Q: How does a minibinder grip a surface where greasy side chains lie among charged ones, covering the first without stranding the second? That is the problem at this site on a response regulator transcription factor from an Actinomycetes bacterium.

The target sequence, possibly one domain of the protein, is: MADLTPVNVLIAEDHPLFAESVEALLSSEKKIRVIGRAENGEEAARLASDLRPDVVLMDISMPVLDGFEAARQIREALPDTCILFLTGSNSPADLEQADAAGASGYVTKDRIATELVDAIFDAASC

The starting binder, of 85 residues, is: VEKEIWERFMAFMDEVARNGMSEEEFKREVEKFAEEFFSRGFDYRVALRFLEELKRRDFSPEEREVFLAFFLRFALLFARRERDQ

Predicted complex (target, then binder):
């Protein structure tokens, strides 16, 4: 049981319906625990420092502080926290920025229902 | 009015859970539902009420998977619509 400690996840997404749908998806997984939600990059960086999640799901187009900048700040302050980006597209520029920000990976938003849970476990093993 | 759309949603979910649906047909049916939803002037708050109701009910794991896939795709259609406005 101790070896099966849930992965603590922070969701950083500003659209309420999307954020709630992702949380509902993850709450059906016994090995995942959503420990917080942030609505912008600045809040995401702050909550990550307070909550110290294992994985942050980061929407790259949030207001205030964009997701790439927030990810850099989180990685610098919390090197044990993995970043998994949620993107609207597979653009090469976004993939390069995700790598530059130190992300563990990304999932396109249209594939969340099928790929997100596995991607979280993969990210947490980094 | 919301009740009518809710009942159509539940019938759709039951059909998919019972009989399955291809990914392409699922996408088309979600888009049809979204167009009617938007044409009636409903915003994401109505969709959130539907999702909260589903979270309160006892569903099989298969049924939960279907409705979550629905809402994840539905949320993307809201995001596109808001950007196009």
């Amino acid at each position: 049981m101790a070896d099966l400690t849930p992965v603590n996840v922070l969701i950083a997404e500003d659209h309420p319906l999307f954020a709630e749908s992702v949380e509902a998806l993850l709450s059906s997984e016994k090995k995942i625990r959503v420990i917080g939600r942030a609505e912008n990059g600045e809040e995401a960086a702050r909550l990550a420092s307070d909550l110290r999640p294992d994985v942050v799901l980061m929407d790259i187009s949030m207001p205030v502080l964009d997701g790439f900048e927030a990810a850099r700040q989180i990685r610098e302050a919390l090197p044990d926290t993995c970043i998994l980006f949620l993107t609207g597209s597979n653009s090469p520029a976004d993939l390069e920025q995700a790598d530059a920000a130190g992300a563990s990976g990304y999932v396109t938003k249209d594939r969340i229902a099928t790929e997100l849970v596995d991607a979280i476990f993969d990210a947490a093993s980094c | 009015v919301e009740k009518e759309i809710w009942e159509r949603f539940m019938a759709f979910m039951d059909e998919v859970a019972r009989n399955g649906m291809s990914e392409e047909e699922f996408k088309r049916e979600v888009e049809k539902f979204a167009e009617e939803f938007f044409s009636r002037g409903f915003d994401y708050r109505v969709a959130l009420r539907f999702l909260e109701e589903l979270k309160r009910r006892d569903f099989s794991p298969e049924e939960r998977e279907v409705f979550l896939a629905f809402f994840l795709r539905f949320a993307l259609l809201f995001a596109r619509r808001e950007r196009d406005q």

A: All structures and binding effects here are predictions, as none of these binders has been made or tested. The binder lays its third and fourth helices against target H15 through L25 and K109 through A113. Each mutant is compared with the template, the best design so far.

Q: Binder E23, in helix 2, only grazes target R111. What does E23L do?

A: It is predicted to be very harmful, and the binder no longer has a reliable placement. Losing an attraction to the arginine may matter, but so slight a contact hardly explains the damage.

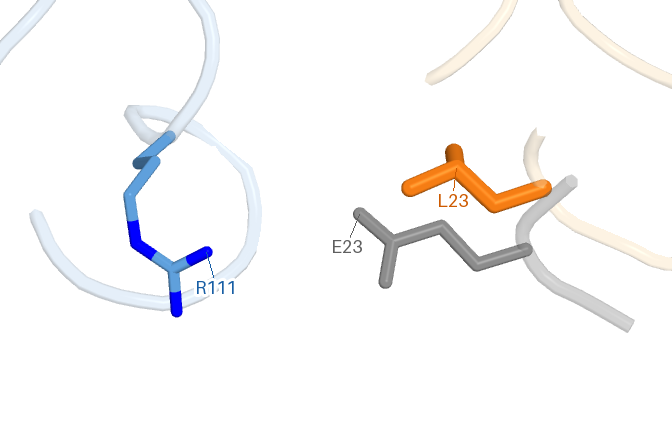
Binder edit E23L near target R111, with the old side chain gray, the new one orange and target residues blue. Only one of the repeated predictions is pictured each time, with dashes for its possible hydrogen bonds; the text goes by what most predictions agree on, which may be fewer bonds.

Q: Binder A47, in helix 3, touches target L17, while L72, in helix 4, sits among target S21, V22, I112 and A113. What about A47W with L72M?

A: The pair is expected to hurt badly. No trustworthy complex emerges. Tryptophan may be too bulky for an alanine's space, though methionine could share the blame.

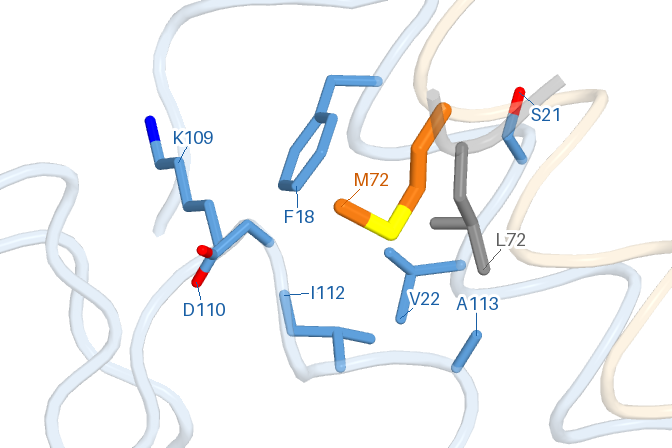
L72M with target F18, S21, V22, K109, D110, I112 and A113.

Q: Neither E52 in binder helix 3 nor E65 in helix 4 keeps hold of the target. How do E52R and E65R fare?

A: They are predicted to be helpful, and both enter the template. R52 lies against target E20 and forms a salt bridge with it, R65 finds no lasting partner, and binder K55 now reaches target A24. Replacing an acid with a base beside E20 is the likeliest benefit, although the edits are not separated.

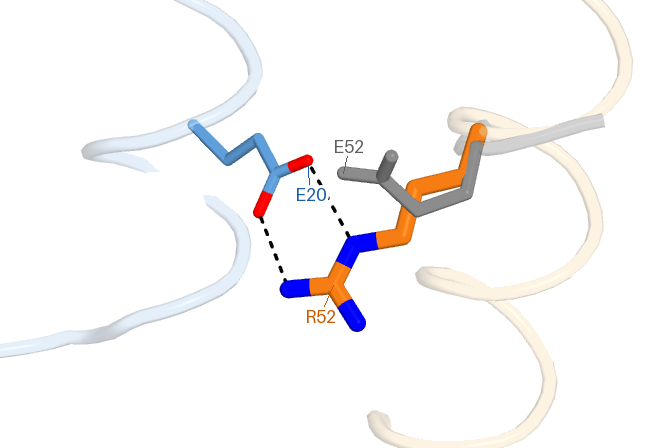
E52R beside target E20.

Q: Binder L68, in helix 4, rests on target A24 and L25. And L68I?

A: This edit is expected to help and is carried forward. Isoleucine touches the same residues, while binder K55 loses target A24. Its branching may suit the surface better, but the contacts do not explain the gain.

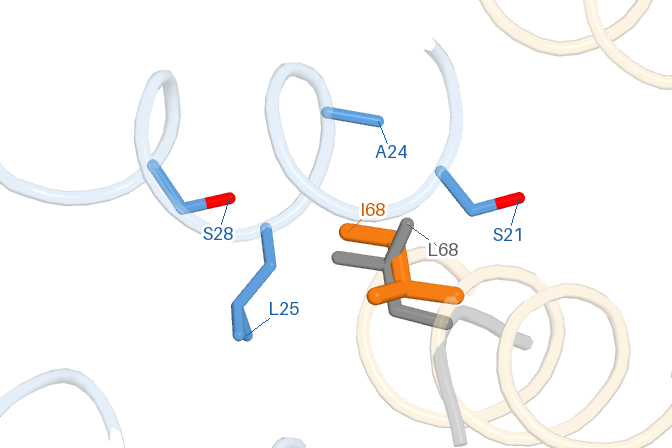
L68I with target S21, A24, L25 and S28.

Q: In helix 3, binder Y44 covers target H15, P16 and L17, and L51 meets target E20 and S21. What comes of Y44Q with L51R?

A: The prediction is that they are very harmful. Q44 hydrogen-bonds to H15 and the L17 backbone, and R51 makes a salt bridge and a backbone hydrogen bond with E20. However, binder K55 loses its E20 bridge, R52 no longer lies against E20, and L76 leaves target F18. The new polar bonds probably fail to repay the lost nonpolar cover.

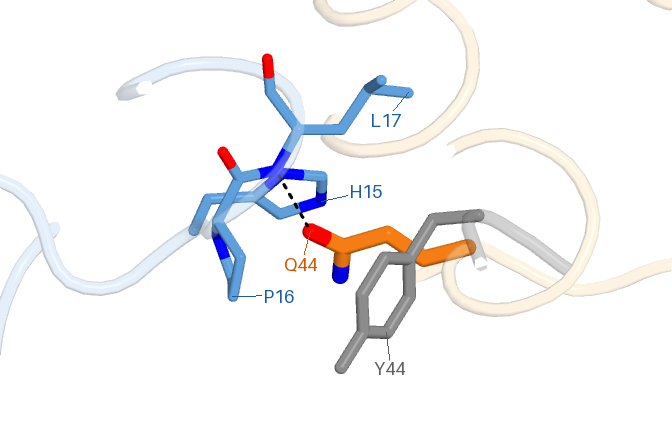
Y44Q with target H15, P16 and L17.

Q: In helix 4, binder A75 touches target L17 and F18, and E82 hydrogen-bonds to target H15. What of A75N with E82S?

A: Together they are expected to hurt. N75 keeps its neighbors and adds hydrogen bonds to S21 and the F18 backbone, but S82 lets go of H15, and contacts around L17 and F18 reshuffle. Burying a polar amide or losing the histidine bond could each be responsible.

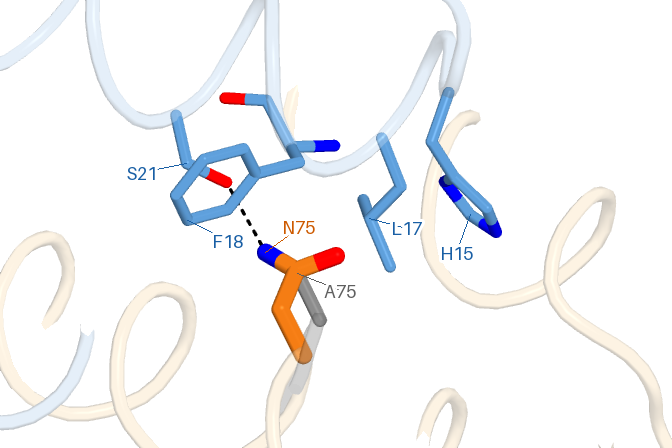
A75N with target H15, L17, F18 and S21.

Q: Binder L48, in helix 3, lies against target L17 and E20. How does L48Y turn out?

A: It is predicted to be severely harmful. Tyrosine touches P16 and E20 but not L17. Binder F71 picks up L17, yet Y44 loses it, and R52 parts from E20. The larger ring seems to disturb its neighbors.

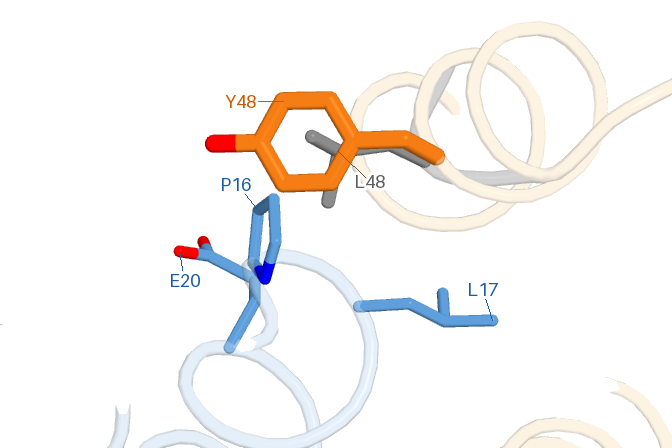
L48Y with target P16, L17 and E20.

Q: What if Y44F, over target H15, P16 and L17, accompanies L72Q, among target S21, V22, I112 and A113?

A: That mutant is expected to hurt greatly, and its position on the target becomes uncertain. A polar glutamine in a largely greasy hollow is the stronger suspect, though the missing tyrosine hydroxyl may contribute.

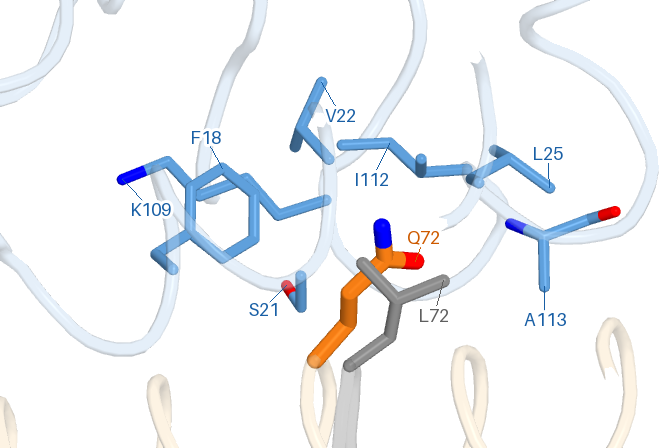
L72Q with target F18, S21, V22, L25, K109, I112 and A113.

Q: And L72A alone, in that same hollow?

A: Alanine is predicted to be harmful. It touches target F18 and I112 but gives up S21, V22 and A113, while binder L76 loses F18. New contacts from binder K55 to target A24 and from F74 to L17 apparently cannot make up for an underfilled hollow.

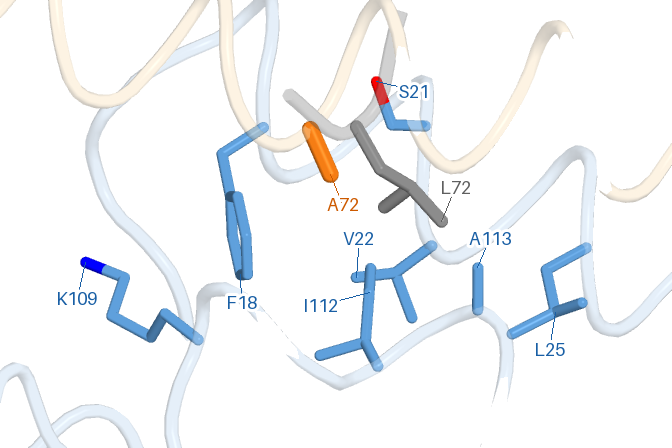
L72A with target F18, S21, V22, L25, K109, I112 and A113.

Q: Next to L72 on helix 4, binder L76 contacts target F18, K109 and D110. What does L72V with L76F do?

A: The combination is expected to hurt a great deal. V72 retains only S21 and I112, F76 only K109, and binder R64 loses its hydrogen bond to the target A24 backbone. Valine is probably too short, and the ring may fit poorly.

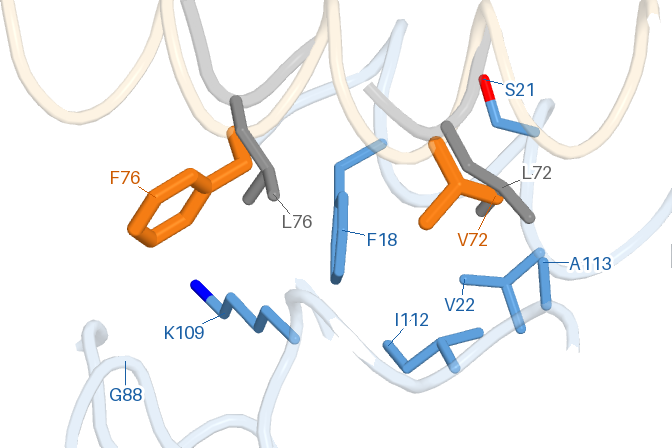
L72V and L76F with target F18, S21, V22, G88, K109, I112 and A113.

Q: Suppose those same leucines become L72V and L76Y?

A: This is predicted to be harmful, though less so than the phenylalanine version. The same contacts remain and disappear, so they do not explain the difference. Perhaps a hydroxyl is better tolerated near charged K109.

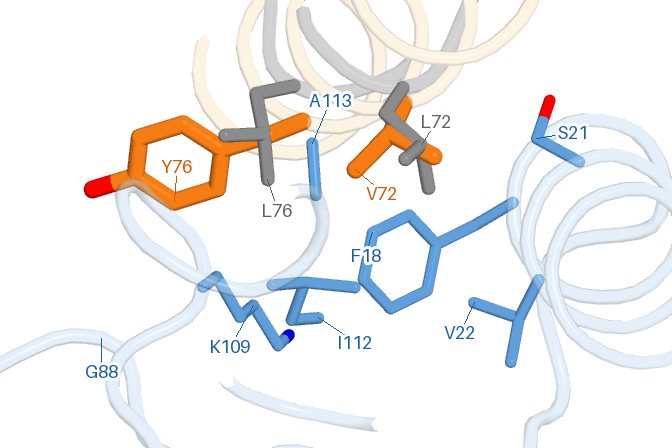
L72V and L76Y with target F18, S21, V22, G88, K109, I112 and A113.

Q: What about L72A, in the hollow by target I112, together with E82R, at the hydrogen bond to target H15?

A: They are expected to hurt severely, more than L72A alone. A72 again touches only F18 and I112, and R82 has no stable partner. Binder K27 gains a salt bridge to target D110, but Y44 loses L17 and L76 loses F18. The extra damage points to E82R, possibly through the lost H15 bond.

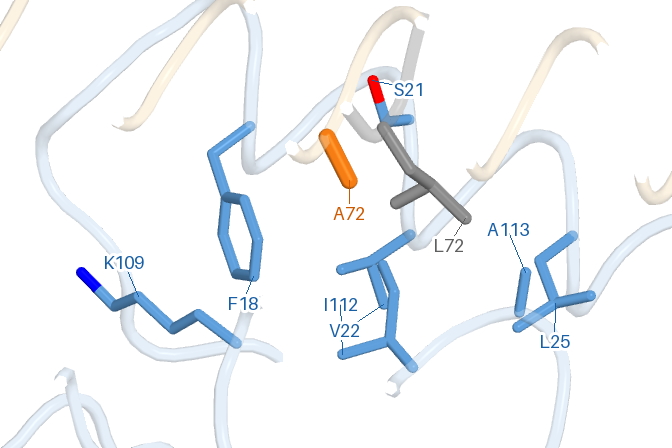
L72A with target F18, S21, V22, L25, K109, I112 and A113.

Q: Farther along helix 4, binder F78 touches target L17, and A79 just brushes target H15. How do F78M and A79M fare?

A: The pair is predicted to be helpful, and the template takes both. M78 only skims H15 and L17, whereas M79 settles against H15 and F18. Binder L48 gains target P16, F71 gains L17 and L72 gains L25, although Y44 leaves L17 and R64 loses its backbone bond. M79 plausibly fills space that alanine leaves empty, but neither edit appears alone.

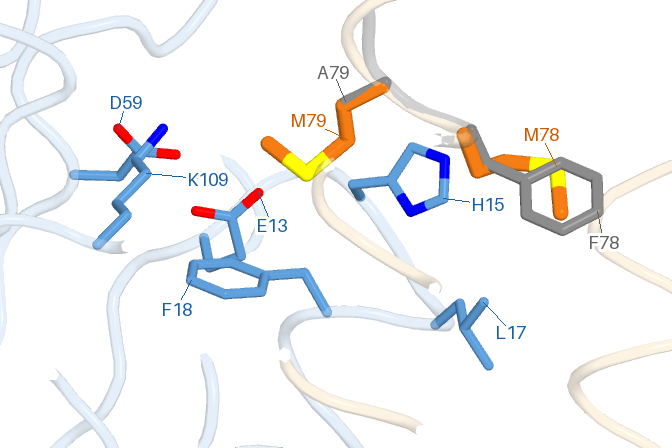
A79M and F78M with target E13, H15, L17, F18, D59 and K109.

Q: Binder K27 and V30, in helix 2, have no persistent contact with the target. What do K27R and V30T do?

A: They are expected to hurt. Neither new residue engages the target, and binder F71 slips off target L17. The effect is presumably indirect, perhaps through the binder's own packing.

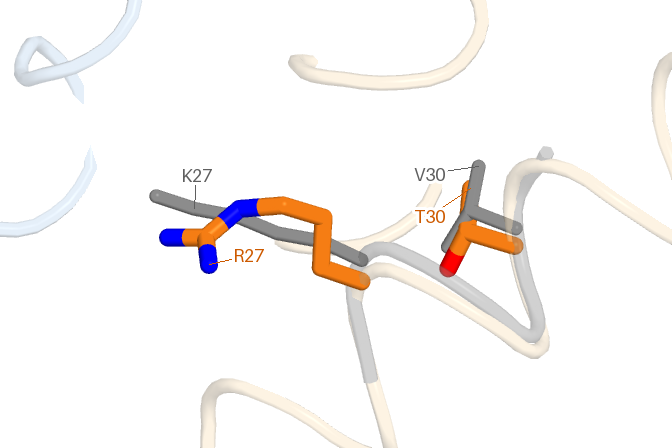
K27R and V30T, with no target residue near enough to draw.

Q: Binder R45 in helix 3 and F74 in helix 4 also lack regular target partners. What about R45M with F74Y?

A: This mutant is predicted to be very harmful. M45 stays unengaged, Y74 meets target L17 as binder F71 loses it, and M79 reaches target K109. Those shifts do not clearly account for so large a drop.

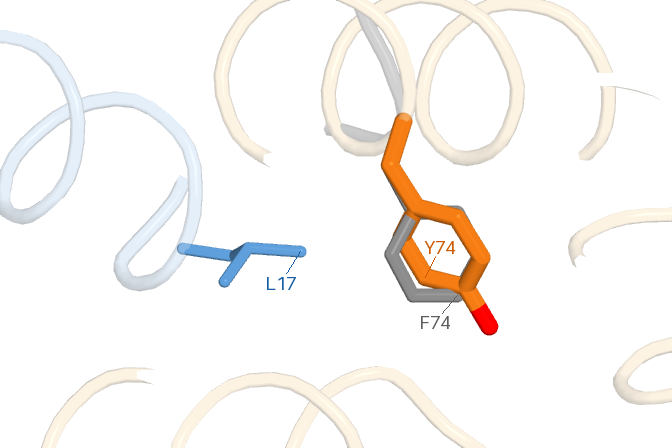
F74Y beside target L17.

Q: Binder Y44 now lies on target H15 and P16. What follows from Y44S?

A: Serine is expected to hurt. It touches L17 but leaves H15 and P16, probably because it is too small to replace the ring's broad face.

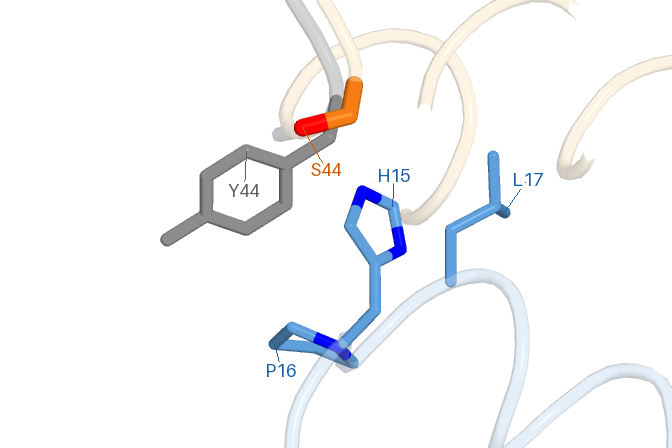
Y44S with target H15, P16 and L17.

Q: Binder K55, in helix 3, forms a salt bridge with target E20, and M79 touches target H15 and F18. And K55H with M79E?

A: These edits are predicted to be highly harmful. H55 trades the bridge for contact with A24. E79 keeps H15 and pairs with K109, but loses F18 and approaches the target acids E13 and D59. Binder L51, R52 and F71 also lose contacts. Charge repulsion and the missing E20 bridge may both contribute.

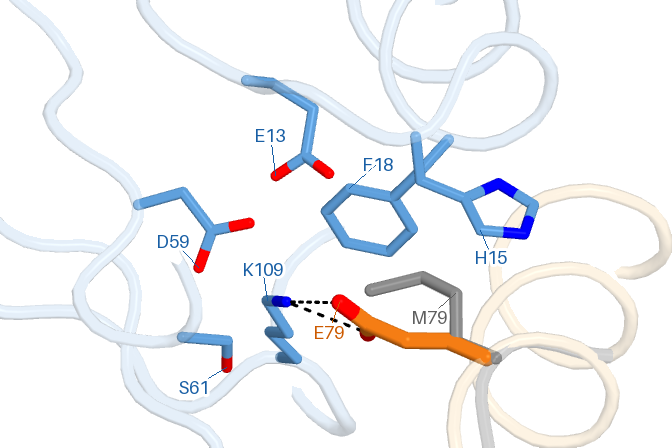
M79E with target E13, H15, F18, D59, S61 and K109.

Q: Binder I5, in helix 1, and E24, in helix 2, make no lasting target contact. What of I5L with E24R?

A: They are predicted to be harmless, with no real gain, so the template stays. Both new residues remain off the interface, which probably explains the indifference.

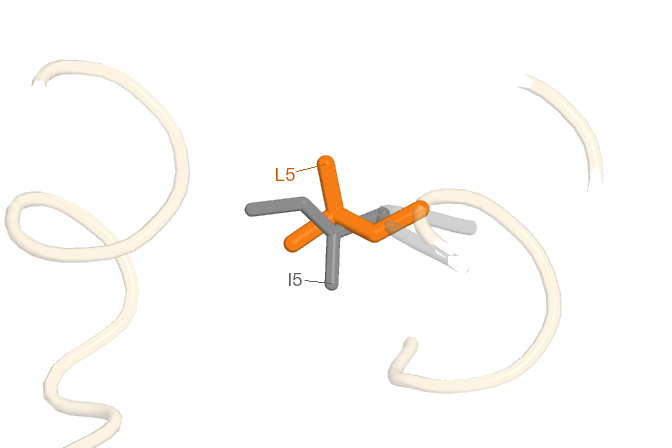
I5L, with no target residue near enough to draw.

Q: Which design comes out best overall?

A: The one carrying E52R, E65R, L68I, F78M and A79M, which is predicted to be far better than the start and has a confidently modelled interface.

Its sequence is: VEKEIWERFMAFMDEVARNGMSEEEFKREVEKFAEEFFSRGFDYRVALRFLRELKRRDFSPEERRVFIAFFLRFALLMMRRERDQ

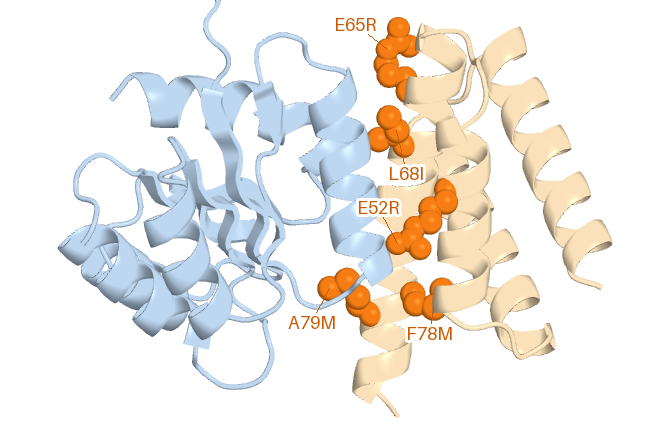
The final complex, with the target pale blue, the binder pale orange and side chains that differ from the start as orange spheres.

Q: What does this target want from a binder?

A: The predictions favor closely fitted nonpolar side chains over target L17 and F18 and the neighboring hollow. On binder helix 4, that means leucine at 72 toward target V22, L25 and I112, isoleucine at 68, leucine at 76, small A75, and F71 on L17. Methionine at 79, introduced alongside M78, covers H15 and F18. On helix 3, they favor a ring at 44 over H15 and P16, small A47, and leucines at 48 and 51.

Around that core, the favored designs offer positive R52 and K55 to target E20, and E82 as a hydrogen-bond partner for target H15.

The predictions argue against shrinking 44 or 72 and against tyrosine at 48. Less certainly, since the evidence comes from paired edits, they disfavor rings at 47 or 76, polar residues in the core, and an acid at 79 near target E13 and D59. Added hydrogen bonds or salt bridges are no guarantee of a gain, and even peripheral positions such as binder E23 need care.